The starting design is a 93-residue minibinder that lies against a histidine phosphatase family protein from Porphyromonas, mainly through its second helix.

Target sequence: MLRVDWTRHTSLKISGDTCYGASDIEVAETFEAEAAEVRKRLSVERYDAVFTSPLSRASKLCEACGFGADAVVEPRVAERNFGDFEHLRWEEIDELARKSPALLDEAGHLLPPNGESVDELLARVADFITELRCSGYRRVLVFCHGGVINSARSLQGLLSREQLFIDVPLYGSTTSLEYAALDERAVKN

Starting binder: MEERKIIFILPGDLDDDDVERIKQILKINGKEKTVTVPISNLDSEDFGMVIFNVKLFFKRFIKKYLGKDAKIFISPEIDDDNKRYLRLFILIE

None of these binders has been made or tested; structures and binding effects are all computed.

Along that helix, M49, V50, F52, N53 and V54 cover a largely hydrophobic target surface that includes W90, I93, F165 and I166. Salt bridges flank this patch: binder D43 and D46 pair with target R8, K55 and K59 with target D94, and R60 with target E162. The binder loop at residues 10–12 adds backbone hydrogen bonds to target S160 and Q163. Each trial is compared with the best design so far, the reference.

Trial 1, F47Y+F52L, is predicted to enhance affinity and becomes the reference. Position 47 only grazes target G16 with either ring. L52 keeps the phenylalanine's contacts with target W90, I93 and D94, while binder L56 picks up target L110, which F52 had touched. The smaller side chain may let the helix settle more comfortably, though neither mutation is tested alone.

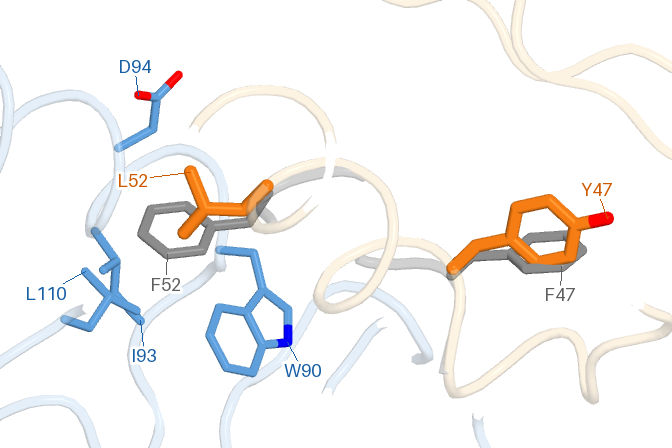
F52L and F47Y with target W90, I93, D94 and L110, showing old side chains in gray, new ones in orange and target residues in blue. Only one of the repeated predictions is pictured each time, with dashes for its possible hydrogen bonds; the description keeps to bonds found in a majority of the models.

With L42I+V54R, in trial 2, binding would probably be severely compromised. Position 42 stays marginal to the interface, and binder E45 loses touch with target G16. R54 still meets target I166, but sets a long, charged side chain where valine offered a compact hydrophobic one, which makes it the likelier culprit.

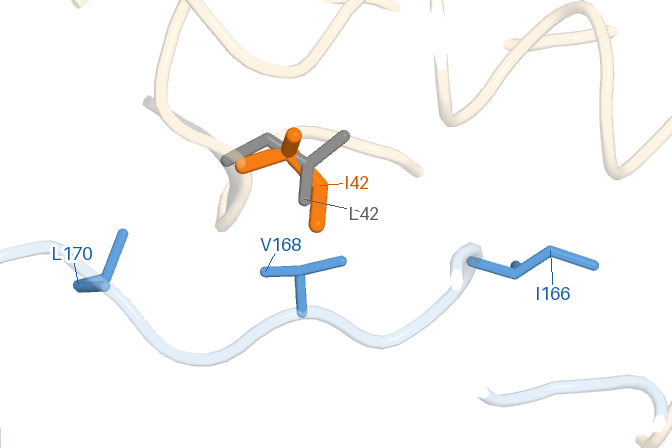
L42I beside target I166, V168 and L170.

In trial 3, the E45N+K55M variant is expected to underperform the reference. N45 trades contact with target G16 for hydrogen bonds to target Y171 and the backbone of I14. Neutral M55 gives up the salt bridge to target D94 and hardly reaches the surface. The new hydrogen bonds apparently do not make up for what the pair costs.

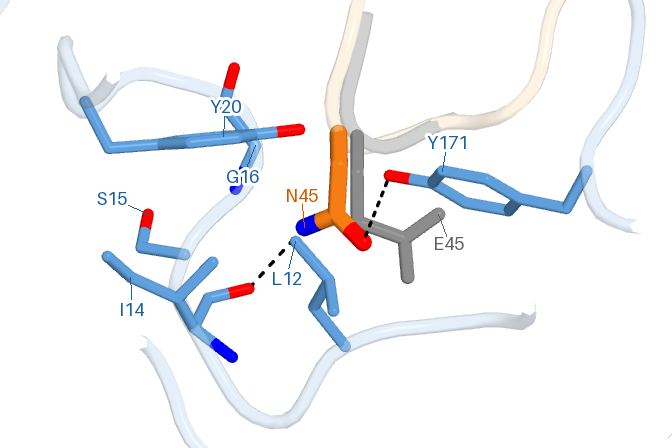
E45N with target I14, G16 and Y171.

Trial 4, D13K+R60N, comes out as affinity-enhancing in the prediction, and both mutations are carried forward. D13 only brushed target S160, whereas K13 lies against target G157 and hydrogen-bonds to its backbone; neighboring P11 and G12 gain backbone bonds too. N60 loses the salt bridge to target E162 but keeps the hydrogen bonds to the backbone of A107 and G108. Better anchoring of the binder loop is a plausible explanation, but the credit cannot be divided.

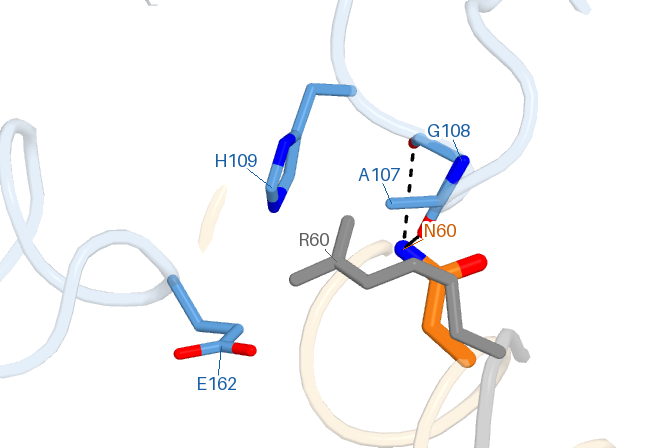
R60N with target A107, G108 and E162.

If L42I+D43A were made, as in trial 5, binding would probably be about the same, so the reference stays. I42 now rests against target D167. A43 retains contact with target Y171 but loses its backbone hydrogen bond, the L170 contact and the R8 salt bridge. Binder D46 gains a hydrogen bond to Y171, which may compensate. That L42I is tolerated here points further toward V54R in trial 2.

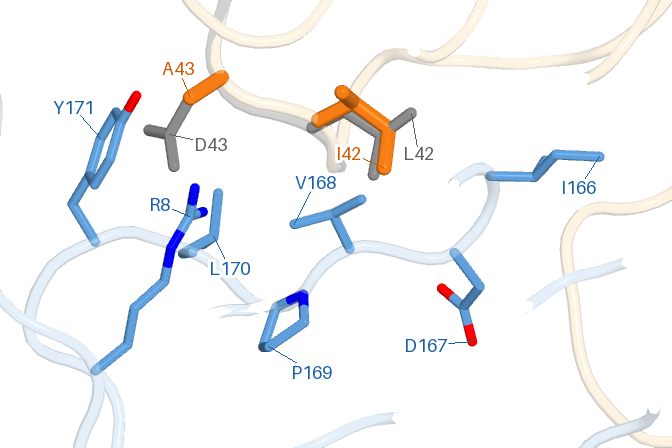
D43A and L42I with target R8, D167, L170 and Y171.

The S44Q variant of trial 6 falls short of the reference in predicted binding. Serine hardly engaged the target; glutamine reaches target L170 and Y171 and hydrogen-bonds to the Y171 backbone. Binder D43 loses that same bond and its L170 contact, and M49 comes away from target V168. The longer side chain seems to displace existing interactions as it makes its own.

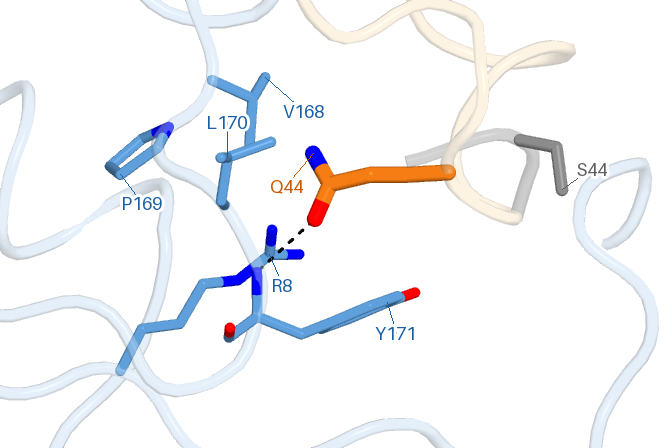
S44Q with target V168, L170 and Y171.

Trial 7, L14E+D46Q, is classed as strongly affinity-reducing in the model. L14 had a backbone hydrogen bond to target S160, while E14 makes no lasting contact. Uncharged Q46 cannot form the salt bridge with target R8, and binder D43 loses its own as well. Leaving that arginine without either acidic partner could be costly, although the loop mutation may contribute.

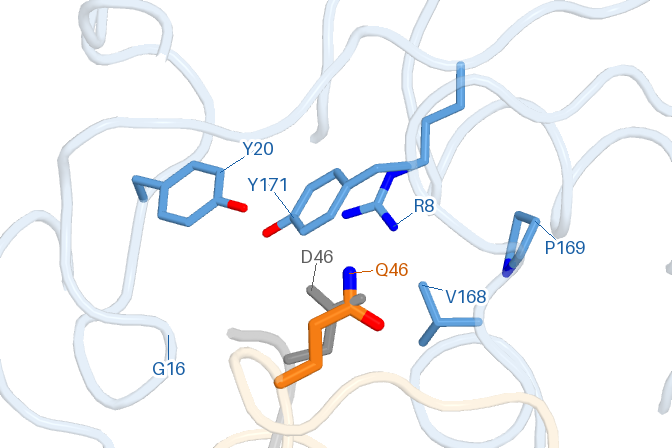
D46Q with target R8, G16, V168 and Y171.

K55E, in trial 8, would probably leave binding essentially unchanged, and it is not kept. Lysine paired with target D94; glutamate sits near that like charge but forms a salt bridge with target R98. With an acid and a base both in reach, this position seems able to use either charge.

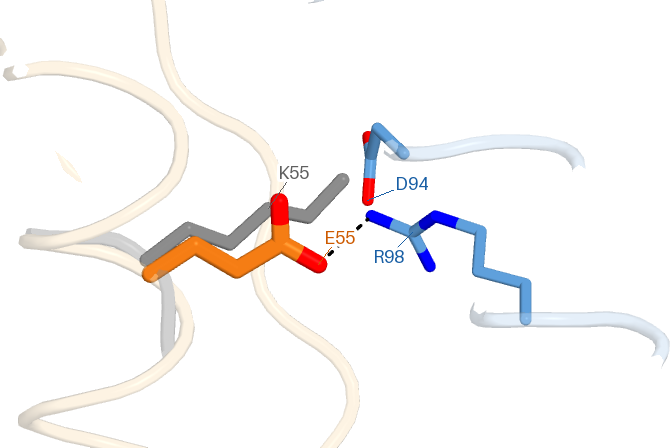
K55E with target D94 and R98.

In trial 9, the F57Y variant parallels the reference in computed binding. Tyrosine keeps the ring's contact with target E162 and extends it to Q163 and I166. The hydroxyl finds no hydrogen bond, and the broader contact brings no evident benefit, so F57 stays.

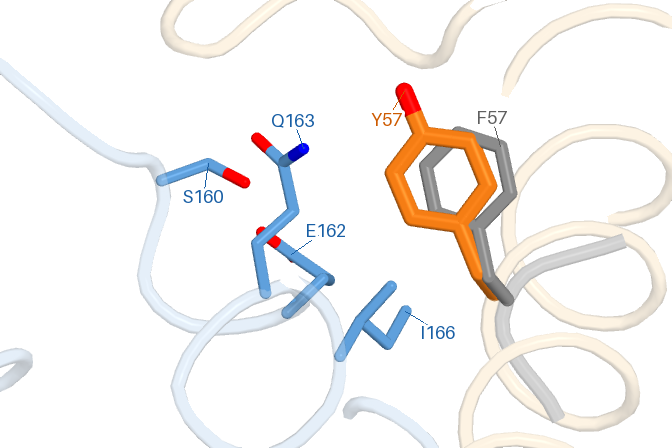
F57Y with target E162, Q163 and I166.

Trial 10, N53D, is predicted to reduce affinity sharply. Asparagine lies against target F165 and I166; with aspartate, the binder has no reliably modelled placement, so there are no new contacts to read. The two side chains are almost the same size, suggesting that the trouble is burying a negative charge against hydrophobic residues.

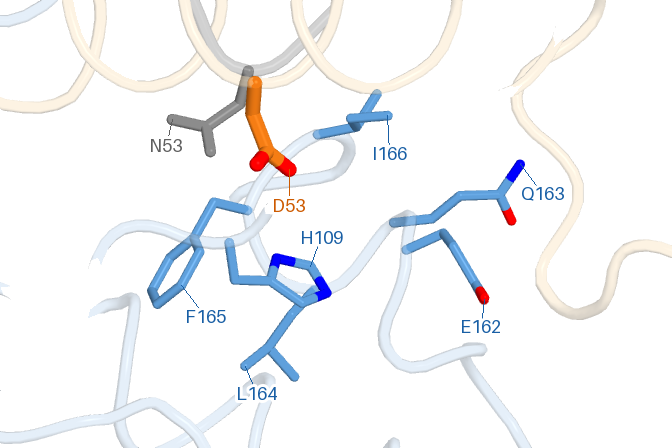
N53D with target F165, I166 and their neighbors.

With K13H+K55W, in trial 11, binding would likely suffer. H13 loses lysine's hydrogen bond to the backbone of target G157. W55 abandons target D94 for A97 and R98, while binder L56 shifts from target L110 to L104 and M49 loses target V168. The bulky ring may be nudging the helix out of place, though the weaker loop contact could matter as much.

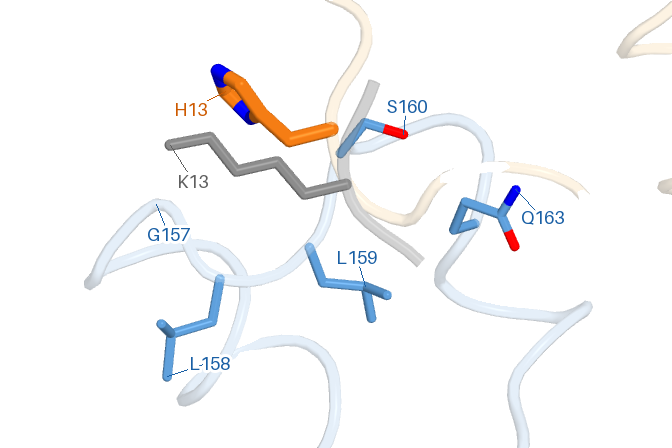
K13H with target G157 and S160.

The P11A variant of trial 12 is predicted to outperform the reference and replaces it. Alanine itself only skims target Q163 and D167, and the backbone hydrogen bond to Q163 passes from position 11 to binder L10. Binder G12 exchanges its bond to target S160 for bonds to Q163 and D167. Removing proline's ring presumably frees the loop to present its backbone more favorably.

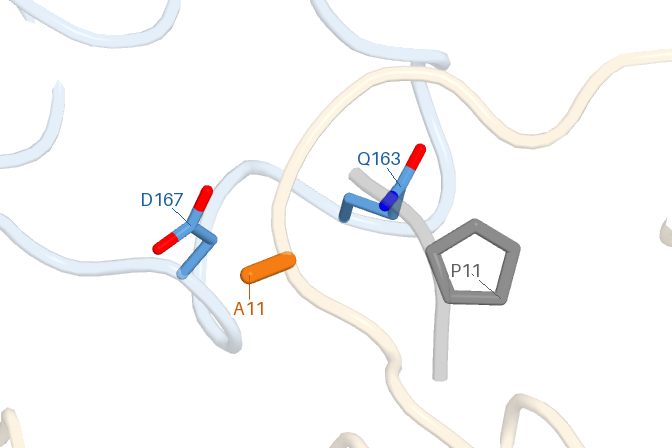
P11A with target Q163 and D167, the old binder laid onto the new pose.

Trial 13, S44Q+E45P, is affinity-reducing by prediction. Q44 reaches target L170, and P45 keeps target Y171 but loses G16. Binder D43 gives up its R8 salt bridge, its L170 contact and its bond to the Y171 backbone. Since S44Q was already unfavorable alone, proline need not be to blame.

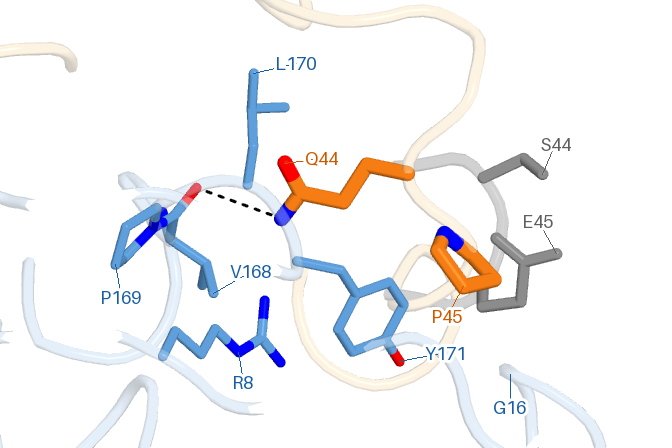
E45P and S44Q with target R8, G16, L170 and Y171.

If N41S were made, as in trial 14, binding would probably be much weaker. Serine actually sits more firmly against target L170 than asparagine did, but binder D43 loses L170 and the Y171 backbone bond, and G12 loses its bond to target D167. These changes hardly explain so large a drop; N41 may help shape the loop leading into the helix.

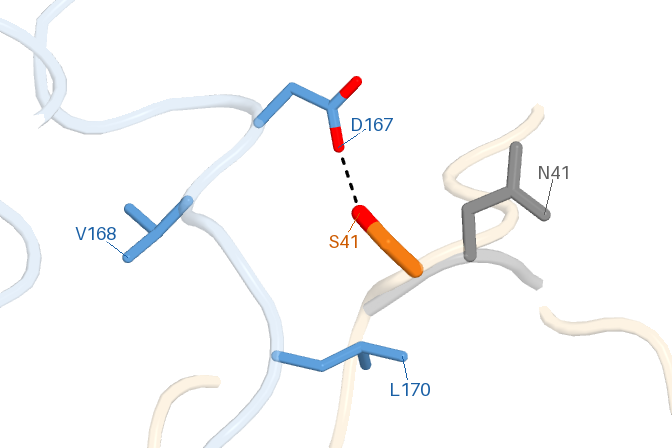
N41S with target D167, V168 and L170.

In trial 15, the S44Q+N60W variant trails the reference by a wide predicted margin. Q44 only just reaches target Y171. W60 lies against target A107 and E162 but forfeits the hydrogen bonds to the A107 and G108 backbone, which both arginine and asparagine made. Their loss plausibly adds to the cost of S44Q.

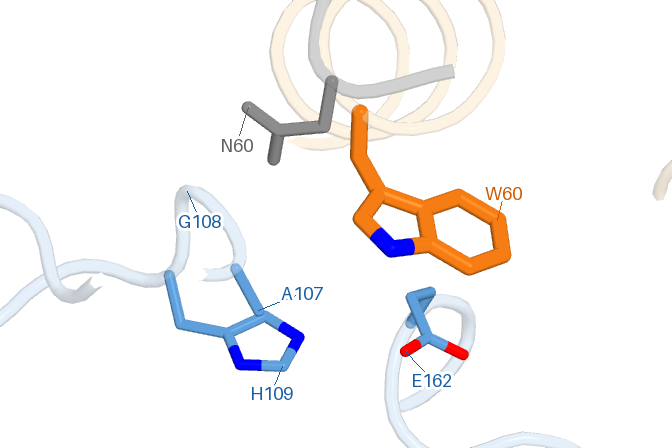
N60W with target A107, G108 and E162.

Trial 16, S44Q+L56Q, is modelled as strongly affinity-reducing. Q44 again takes over the L170 contact and Y171 backbone bond from binder D43, which also loses target R8. Polar Q56 gives up leucine's contact with target L110 and merely brushes D94 and G108. Losing that hydrophobic contact probably deepens the penalty seen with S44Q alone.

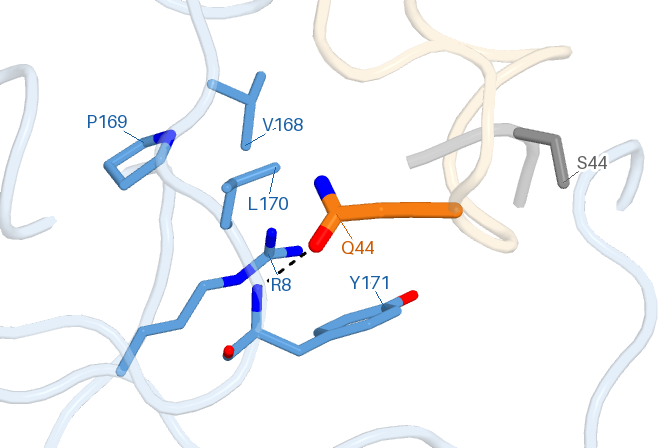
S44Q with target R8, L170 and Y171.

The best design overall is the one from trial 12, carrying P11A+D13K+F47Y+F52L+R60N. It is predicted to bind far better than the start, with a confidently modelled interface in which K13 lies against target L158, and both L52 and L56 touch target L110.

Final binder: MEERKIIFILAGKLDDDDVERIKQILKINGKEKTVTVPISNLDSEDYGMVILNVKLFFKNFIKKYLGKDAKIFISPEIDDDNKRYLRLFILIE

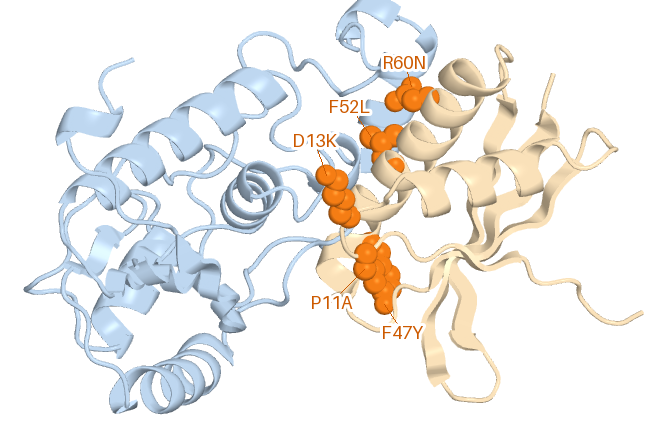
The whole final complex, with the target in pale blue, the binder in pale orange and side chains that differ from the start as orange spheres.

For this target, the predictions favor a helix with a mostly hydrophobic face: binder M49 and L52 against target W90 and its neighbors, V50 and V54 against I166, and L56 against L110. Position 53 suits a neutral amide, and position 57 accepts either phenylalanine or tyrosine. Around that face, they favor keeping an acid near target R8, with D46 apparently more important than D43, and a side chain at 60 that can hydrogen-bond to the target's A107–G108 backbone. Position 55 takes either charge, while its hydrophobic replacements appear only in pairs that fare worse. The binder's early loop does best with alanine at 11 and lysine at 13, offering its backbone to target L158, Q163 and D167.

The predictions argue most directly against aspartate at 53, serine at 41 and glutamine at 44. On the less certain evidence of paired mutations, they also disfavor arginine at 54, glutamine at 56 and tryptophan at 60.